# A minibinder against fungal cleavage and polyadenylation specificity factor subunit 5

The binder covered a surface made largely of loops on fungal cleavage and polyadenylation specificity factor subunit 5. A phenylalanine on a strand and a tyrosine in a loop offered aromatic faces, while other loops and short stretches of helix supplied polar, charged and small nonpolar groups. All structures and outcomes here were predicted computationally, and none was checked by experiment.

Target sequence: MSNTISLQPLSNFTFSTKESQPEEDPSVAARLQRLTNDYDAKGMRRTVEGVLVVHDHGHPHILMLQIANAFFKLPGHYLSPGEDESLGLKRRLDIQLTMDVNENTLPPGVSASGLSGASLGTDSFDLGGGDWEVGDCLGTWWRPNYETYMYPYTPPHVTKPKECKKLYLIHMPERKVLAVPKNMKLLAIPLFELYDNTARYGPQLAALVTALSKYDFVYL

Starting binder sequence: SEEELERARQEALEDLEEELEDTDYEIVSIRPSAPAQIGPNLYALDVELKNKETGKKYEGPIYQELR

In silico complex, binder last:
């Protein structure tokens, strides 16, 4: 079966808390201005996000982040110019969801003792894409202008889109500790909750249910 | 219509105020997205929030269906 995907049970994953991840932009205007400046300097933004699929007793769920009790998003981020999408996504997932010994995020005095044997880059908790496996692209979304909305296609008049976002299926490892920034919540949202629910989750997340319909799930 | 958009904005404001009532977050602004109407009765709104304890700001989209 070329489209068979094995889903790990939600119970195989442990959730812990880590230091808050700061927001890059405090307003829509600030975000669009930074996008404008970046476009002028670097060209079109390339954003990659991970669709982490697990199951709870035979019901597929997507793991996603909630910020400020209000905003749903997938883990991921935009890439550096020229950066590979697959490796870049793996790195962002590690940064966002693992108990990392990154020098910039290392808790003072806790880094050496809190992560048993975790010194500077010597443990399996180092950056670099670890045990994540990037699967199929489940959706491509385009920002045609310096505006908030994105389209699942390039509108006919758009020759210079400002951002391209790709949503990639992630094949979850058998087990993993998922470290969640304390300013966020990690939620397991069942596919039936996302189905036909653009009003709550927006068009990008709601569309994932249909994109996943091509797979046959094996519930491990 | 602009009347429907303002209704959507007001309904979203009321719903969000209730959702945030027991939290440290407060609403700084809710404005129509561009484009604001993304379906027959479905509207997208740009929201800015502030954490009252830390002063840090957050932004993101919300969506509102008119009935």
């Amino acid at each position: 079966m070329s489209n068979t995907i094995s889903l790990q049970p939600l119970s195989n994953f442990t959730f812990s808390t880590k230091e808050s991840q700061p927001e890059e932009d405090p307003s829509v205007a600030a975000r669009l201005q930074r996008l404008t400046n970046d476009y002028d300097a670097k060209g079109m933004r390339r954003t990659v996000e991970g669709v982490l699929v697990v199951h709870d007793h035979g019901h597929p769920h997507i793991l996603m982040l909630q910020i400020a009790n209000a905003f749903f998003k997938l883990p991921g981020h935009y890439l550096s110019p020229g950066e590979d999408e697959s490796l870049g996504l793996k790195r962002r997932l590690d940064i966002q969801l693992t108990m990392d010994v990154n020098e910039n995020t290392l808790p003072p005095g806790v880094s050496a003792s809190g992560l048993s044997g975790a010194s500077l880059g010597t443990d399996s908790f180092d950056l670099g894409g670890g045990d994540w496996e990037v699967g199929d692209c489940l959706g491509t979304w385009w920002r045609p202008n310096y505006e908030t909305y994105m389209y699942p296609y390039t509108p006919p008049h758009v020759t210079k889109p400002k951002e391209c976002k790709k949503l990639y299926l992630i094949h979850m490892p058998e087990r993993k500790v998922l470290a969640v920034p304390k300013n966020m919540k990690l939620l397991a949202i069942p596919l039936f909750e996302l189905y036909d629910n653009t009003a709550r989750y927006g068009p990008q997340l709601a569309a994932l249910v249909t994109a996943l319909s091509k797979y046959d799930f094996v519930y491990l | 219509s602009e009347e429907e958009l303002e209704r959507a904005r007001q309904e979203a404001l009321e719903d969000l105020e209730e959702e945030l009532e027991d939290t440290d977050y407060e609403i700084v602004s809710i404005r129509p997205s561009a484009p604001a109407q993304i379906g027959p009765n479905l509207y997208a709104l740009d929201v800015e929030l502030k954490n009252k304890e830390t002063g840090k700001k957050y932004e993101g989209p919300i969506y509102q269906e008119l009935r």

Each design was made by swapping binder residues in the running best, initially the starting sequence, and was compared with it.

## 1. Tyr58 to Trp

Tyr58, on the binder's third strand, lay against target Glu23, Ile67 and Ala68. With tryptophan there, computed binding hardly moved, and the swap was dropped. The larger ring traded target Ala68 for Met184, apparently an even exchange.

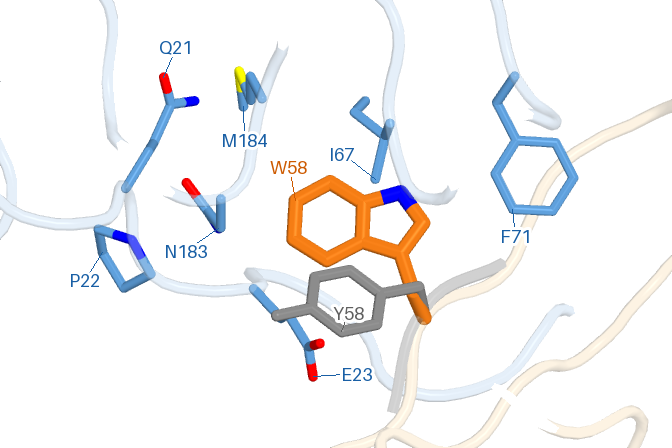
Tyr58 to Trp near target Glu23, Ile67 and Met184, with the old side chain gray, the new one orange and target residues blue. Only one of the repeated predictions is pictured each time, with dashes for its possible hydrogen bonds; some don't hold up in repeat predictions, and the text doesn't count them.

## 2. Pro35 to Ser

Pro35, in a binder loop, rested against target Tyr149. Computed binding went down with serine, so proline stayed. Serine hydrogen-bonded to target Glu147 instead, probably poor compensation for losing the contact between proline and an aromatic ring.

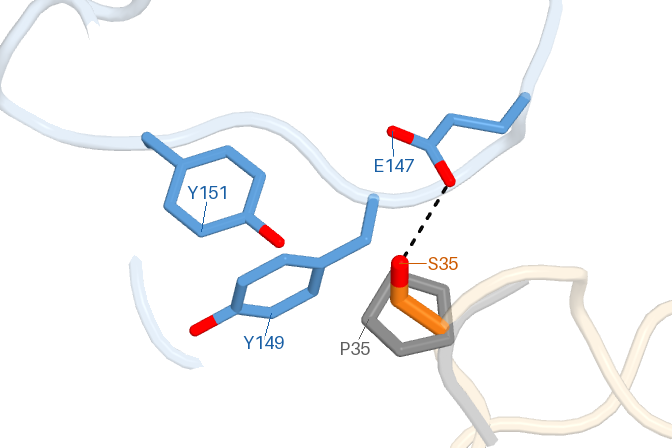
Pro35 to Ser, with target Glu147, Tyr149 and Tyr151.

## 3. Leu49 to Phe

On the binder's second strand, Leu49 touched target Phe71. Phenylalanine left computed binding about level and was not kept. It also reached target Ile67 and Ala68, and binder Leu16 and Leu20 joined the interface, but binder Tyr58 lost Ala68. The packing seems to have been rearranged without being improved.

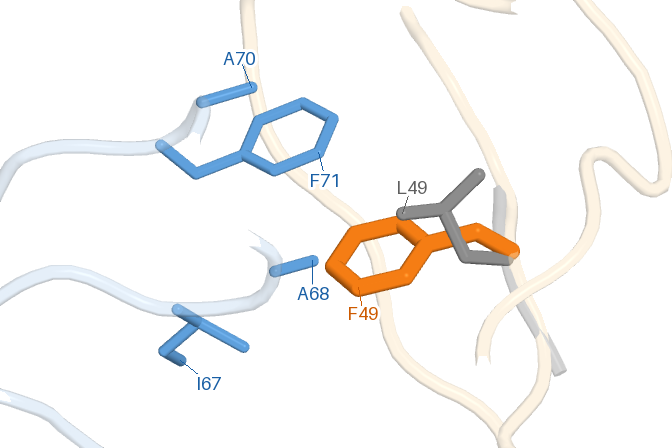
Leu49 to Phe, with target Ile67, Ala68 and Phe71.

## 4. Ile38 to Arg and Tyr63 to Phe

Binder loop residue Ile38 touched target Tyr149, while Tyr63, on the third strand, met target Ala199, Tyr201, Gly202 and Pro203. Together the swaps sent computed binding far down, and both were discarded. Neither new side chain could be placed reliably, so the contacts cannot say whether the added charge or the missing hydroxyl mattered.

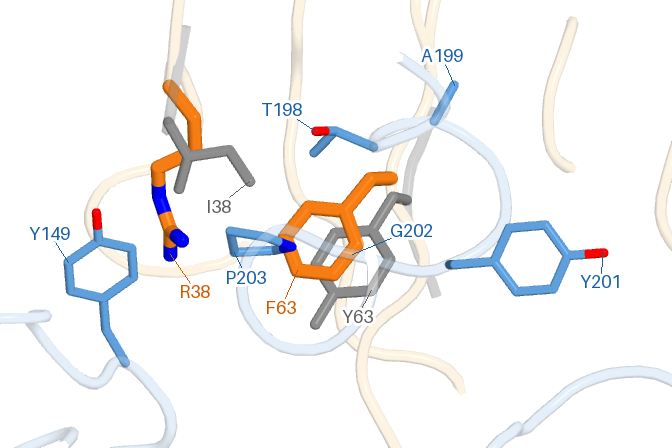
Ile38 to Arg and Tyr63 to Phe, with target Tyr149, Ala199, Tyr201 and Pro203.

## 5. Thr23 to Tyr and Tyr25 to Val

Thr23, in a binder loop, grazed target Asn69, and Tyr25, on the first strand, leaned on target Ala68. Computed binding fell steeply, and neither swap was retained. Tyr23 settled against Asn69, but Val25 had no lasting contact. Valine may have been too short, although the pair cannot be separated here.

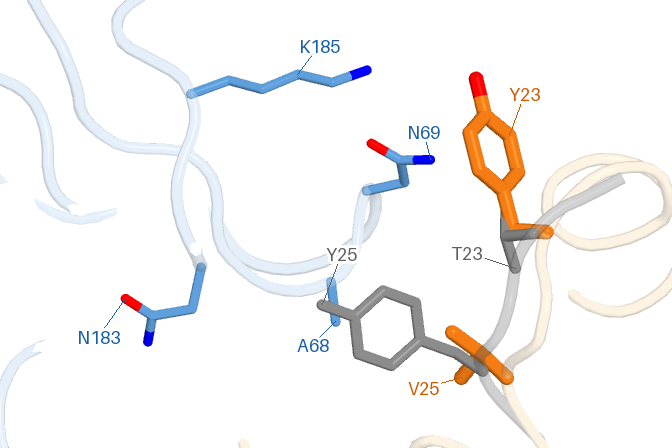
Thr23 to Tyr and Tyr25 to Val, with target Ala68 and Asn69.

## 6. Ala34 to Val

Binder loop residue Ala34 touched target Glu147 and shared a backbone hydrogen bond with target Tyr149. Computed binding went up with valine, making this the running best. Both contacts persisted, and the valine backbone also bonded to target Thr148. The branched side chain may have steadied the loop.

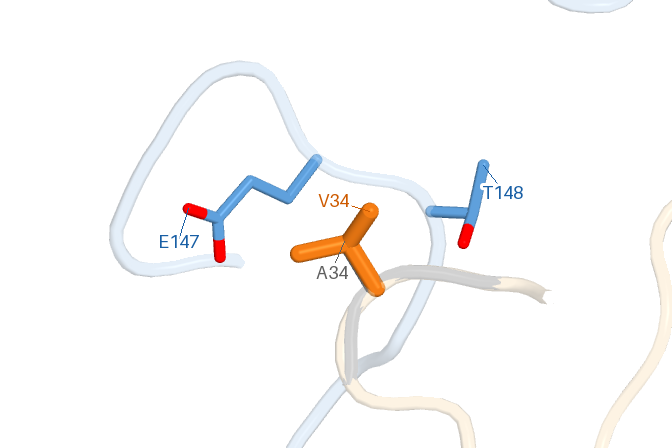
Ala34 to Val, with target Glu147 and Thr148.

## 7. Val34 to Asp

The binder's new Val34 engaged target Glu147, Thr148 and Tyr149. Aspartate drove computed binding sharply down, so valine remained. A backbone bond to Thr148 was present, but the carboxylate sat close to Glu147, suggesting repulsion. Binder Asp46, Glu48 and Lys57 also lost contacts.

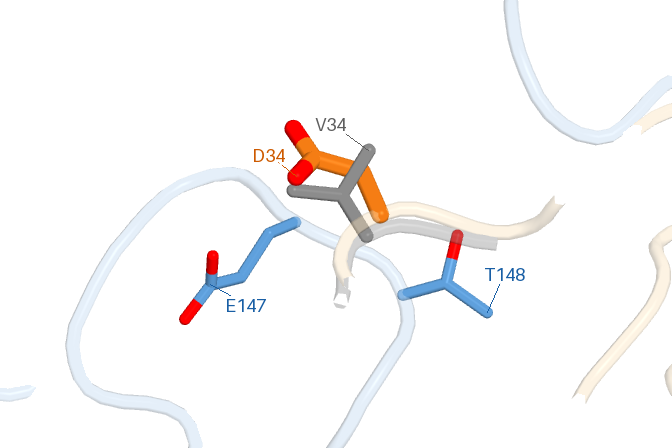
Val34 to Asp, with target Glu147 and Thr148.

## 8. Ile62 to Thr

Ile62, on the binder's third strand, sat against target Phe71. Threonine lowered computed binding and was set aside. It held no consistent contact, and binder Val34, Asp46 and Glu48 lost interactions too. A smaller, more polar side chain probably covered the ring poorly.

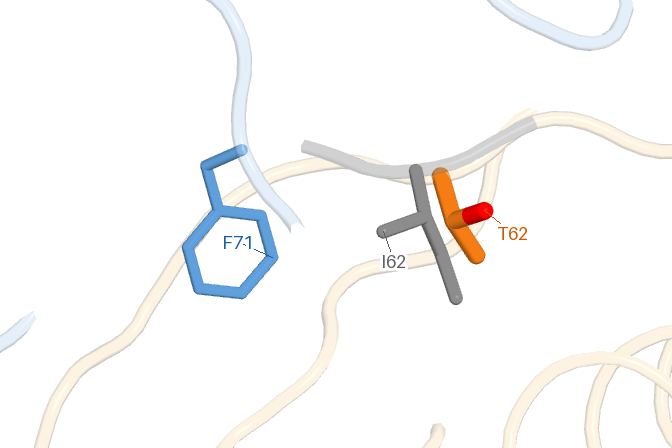
Ile62 to Thr, with target Phe71.

## 9. Glu59 to Ala

From the binder's third strand, Glu59 touched target Pro26, Ser27 and Val28 and formed a salt bridge with target Arg31. With alanine, computed binding rose, and this design became the running best. Ala59 kept Ser27 and bonded to Arg31 through its backbone. Binder Asp46 exchanged packing for a hydrogen bond to target Thr148, while binder Val34 and Tyr63 lost contacts. The salt bridge may not have repaid the cost of immobilizing and partly desolvating glutamate.

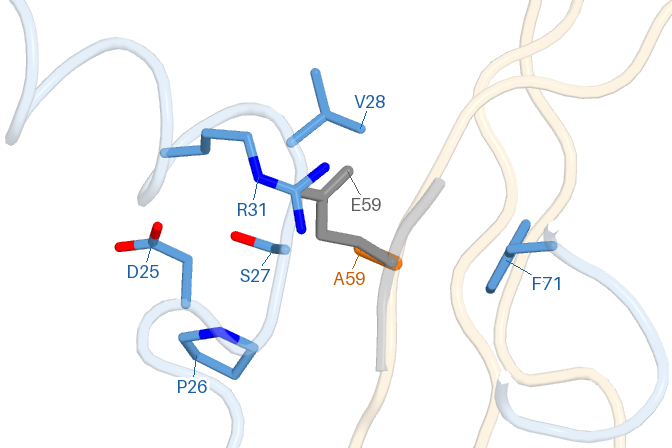
Glu59 to Ala, with target Pro26, Ser27, Val28 and Arg31.

## 10. Tyr25 to Val and Ala59 to Glu

Binder Tyr25 now touched target Ala68 and Asn69, and binder Ala59 met target Ser27 and Arg31. Computed binding dropped a long way, and the pair was rejected. Val25 reached only Ala68, while Glu59 restored the salt bridge. Undoing the previous gain probably contributed, and valine's short reach may have added to the loss.

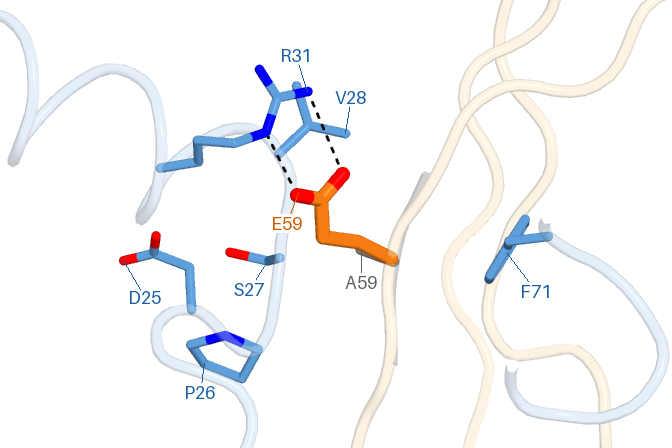
Ala59 to Glu, with target Pro26, Ser27, Val28 and Arg31.

## 11. Tyr25 to Met and Lys57 to Arg

Binder Tyr25 lay against target Ala68 and Asn69, and Lys57, on the third strand, against target Pro26. Computed binding was essentially unchanged, and neither swap was adopted. Methionine kept Ala68 and arginine kept Pro26, so these long side chains seem to have been adequate substitutes.

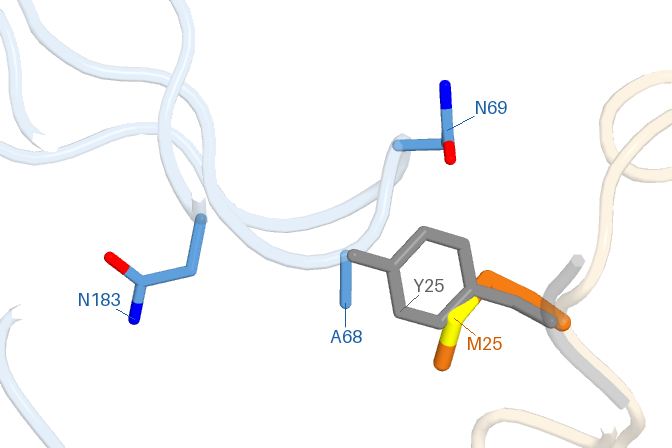
Tyr25 to Met, with target Ala68, Asn69 and Asn183.

## 12. Lys50 to Arg

Lys50, on the binder's second strand, had no persistent contact with the target. Arginine made little difference to computed binding, and lysine stayed. The new side chain also remained off the interface, which likely explains the result, although binder Glu48 lost touch with target Ser27.

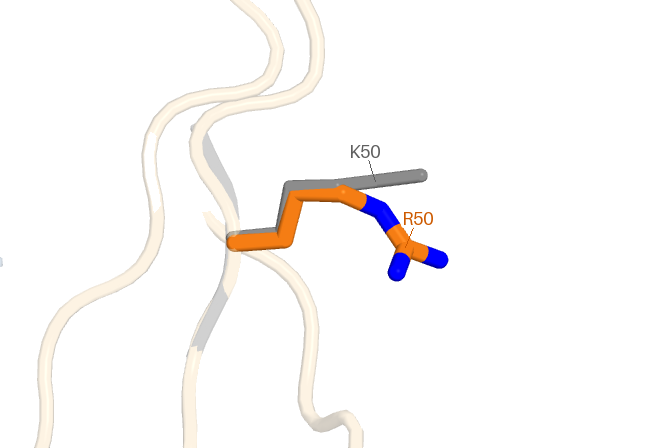
Lys50 to Arg, with no target residue near enough to be drawn.

## 13. Lys56 to Tyr

Lys56, on the binder's third strand, likewise lacked a regular partner. Computed binding held about steady with tyrosine, leaving the running best unchanged. The ring reached target Ser20, Gln21 and Pro22, and binder Tyr58 and Tyr63 gained contacts. Why this brought no benefit is unclear from the contacts.

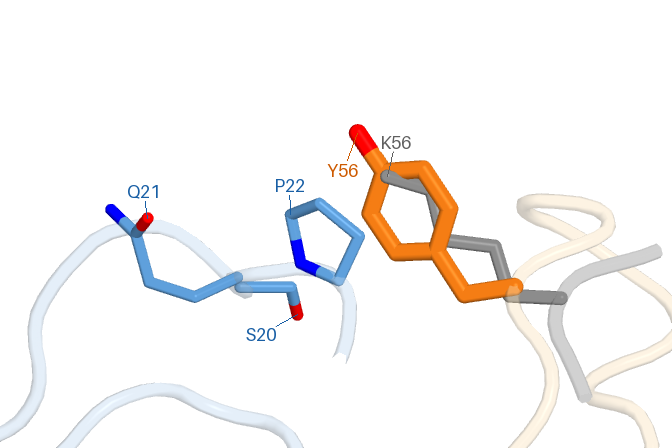
Lys56 to Tyr, with target Ser20, Gln21 and Pro22.

## 14. Asp46 to Tyr

Asp46, on the binder's second strand, touched target Val28 and hydrogen-bonded to target Thr148. Tyrosine took computed binding down and was discarded. It touched both residues, but its hydrogen bond went to the backbone of Thr148. The compact aspartate may have suited the local geometry better.

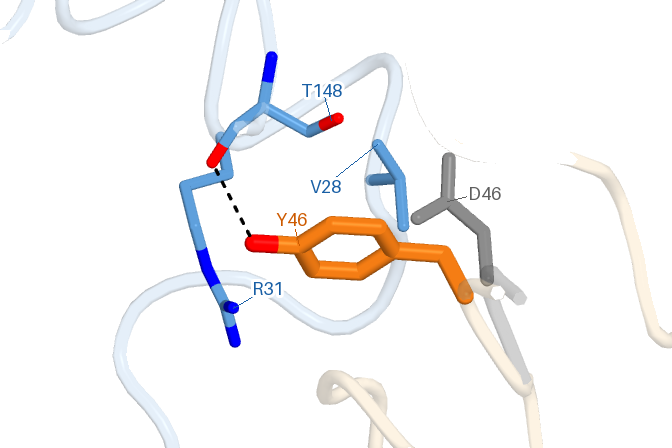
Asp46 to Tyr, with target Val28, Arg31 and Thr148.

## 15. Glu48 to Asp and Lys56 to Tyr

Glu48, on the binder's second strand, touched target Ser27, while binder Lys56 had no stable partner. Computed binding went up, and both swaps entered the running best. Asp48 kept Ser27 and bonded to the backbone of target Val28, and Tyr56 met target Pro22. Binder Tyr58 gained a hydrogen bond to target Asn183, and binder Asp46 regained packing against target Thr148. Since Tyr56 alone had been neutral, the gain likely required Asp48, alone or in concert with it. The shorter acid may have held the backbone bond more easily.

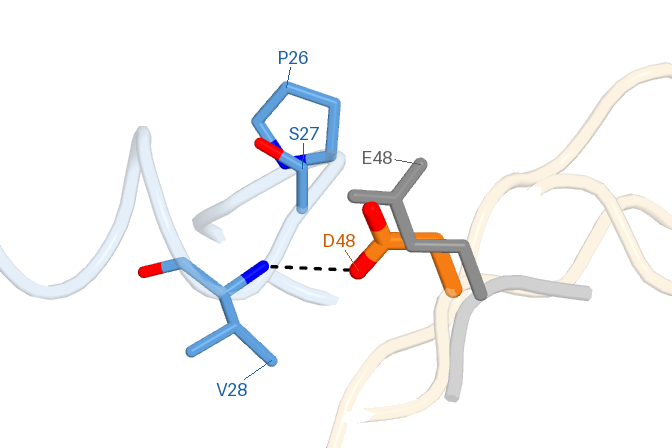
Glu48 to Asp, with target Pro26, Ser27 and Val28.

## 16. Ile38 to Thr and Val47 to Gln

Binder Ile38 rested on target Tyr149, and Val47, on the second strand, on target Phe71. The result was a large fall in computed binding, and neither swap survived. Both new residues still touched their rings, but binder Ile62 lost Phe71 and binder Asp46 lost packing against target Thr148. Polar groups probably suited these aromatic faces poorly, though neither swap was tested alone.

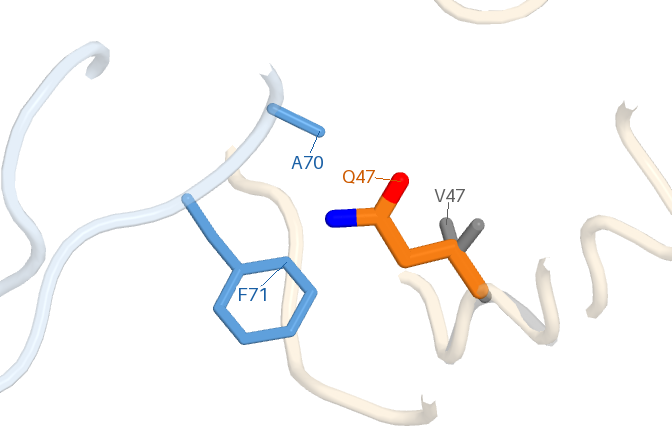
Val47 to Gln, with target Ala70 and Phe71.

## What the predictions favor

Design 15 was the overall best, with computed binding far above the start. It carried Ala34 to Val, Glu48 to Asp, Lys56 to Tyr and Glu59 to Ala, and its interface was predicted with confidence.

Final binder sequence: SEEELERARQEALEDLEEELEDTDYEIVSIRPSVPAQIGPNLYALDVDLKNKETGYKYAGPIYQELR

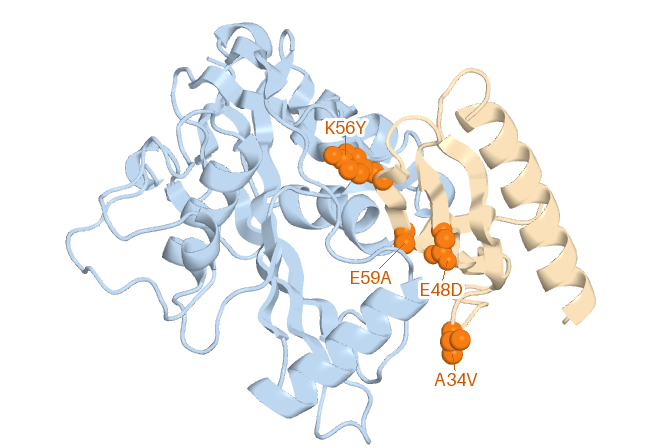
The final complex, with the target pale blue, the binder pale orange and side chains that differ from the start as orange spheres.

The predictions favor nonpolar cover for the target's aromatic rings: binder Val47, Leu49 and Ile62 on Phe71, and binder Pro35 and Ile38 on Tyr149. Beside target Glu147, they favor valine at binder position 34.

Around target Ser27, Val28, Arg31 and Thr148, they favor short side chains: aspartates at binder positions 46 and 48 for hydrogen bonding, and alanine at 59, even at the expense of a salt bridge. Binder Tyr25 and Tyr58 covered target Ala68, and other large residues appeared tolerable there. Binder Leu42 and Tyr63 covered the region around target Ala199, but their individual needs remain untested.

The predictions argue against an acid at binder position 34, a bulky ring at 46 and polar replacements over the target's aromatic faces. Valine at 25 is also suspect, though it appeared only in paired swaps. Extra contacts alone, as with Phe49 or Tyr56, did not raise computed binding.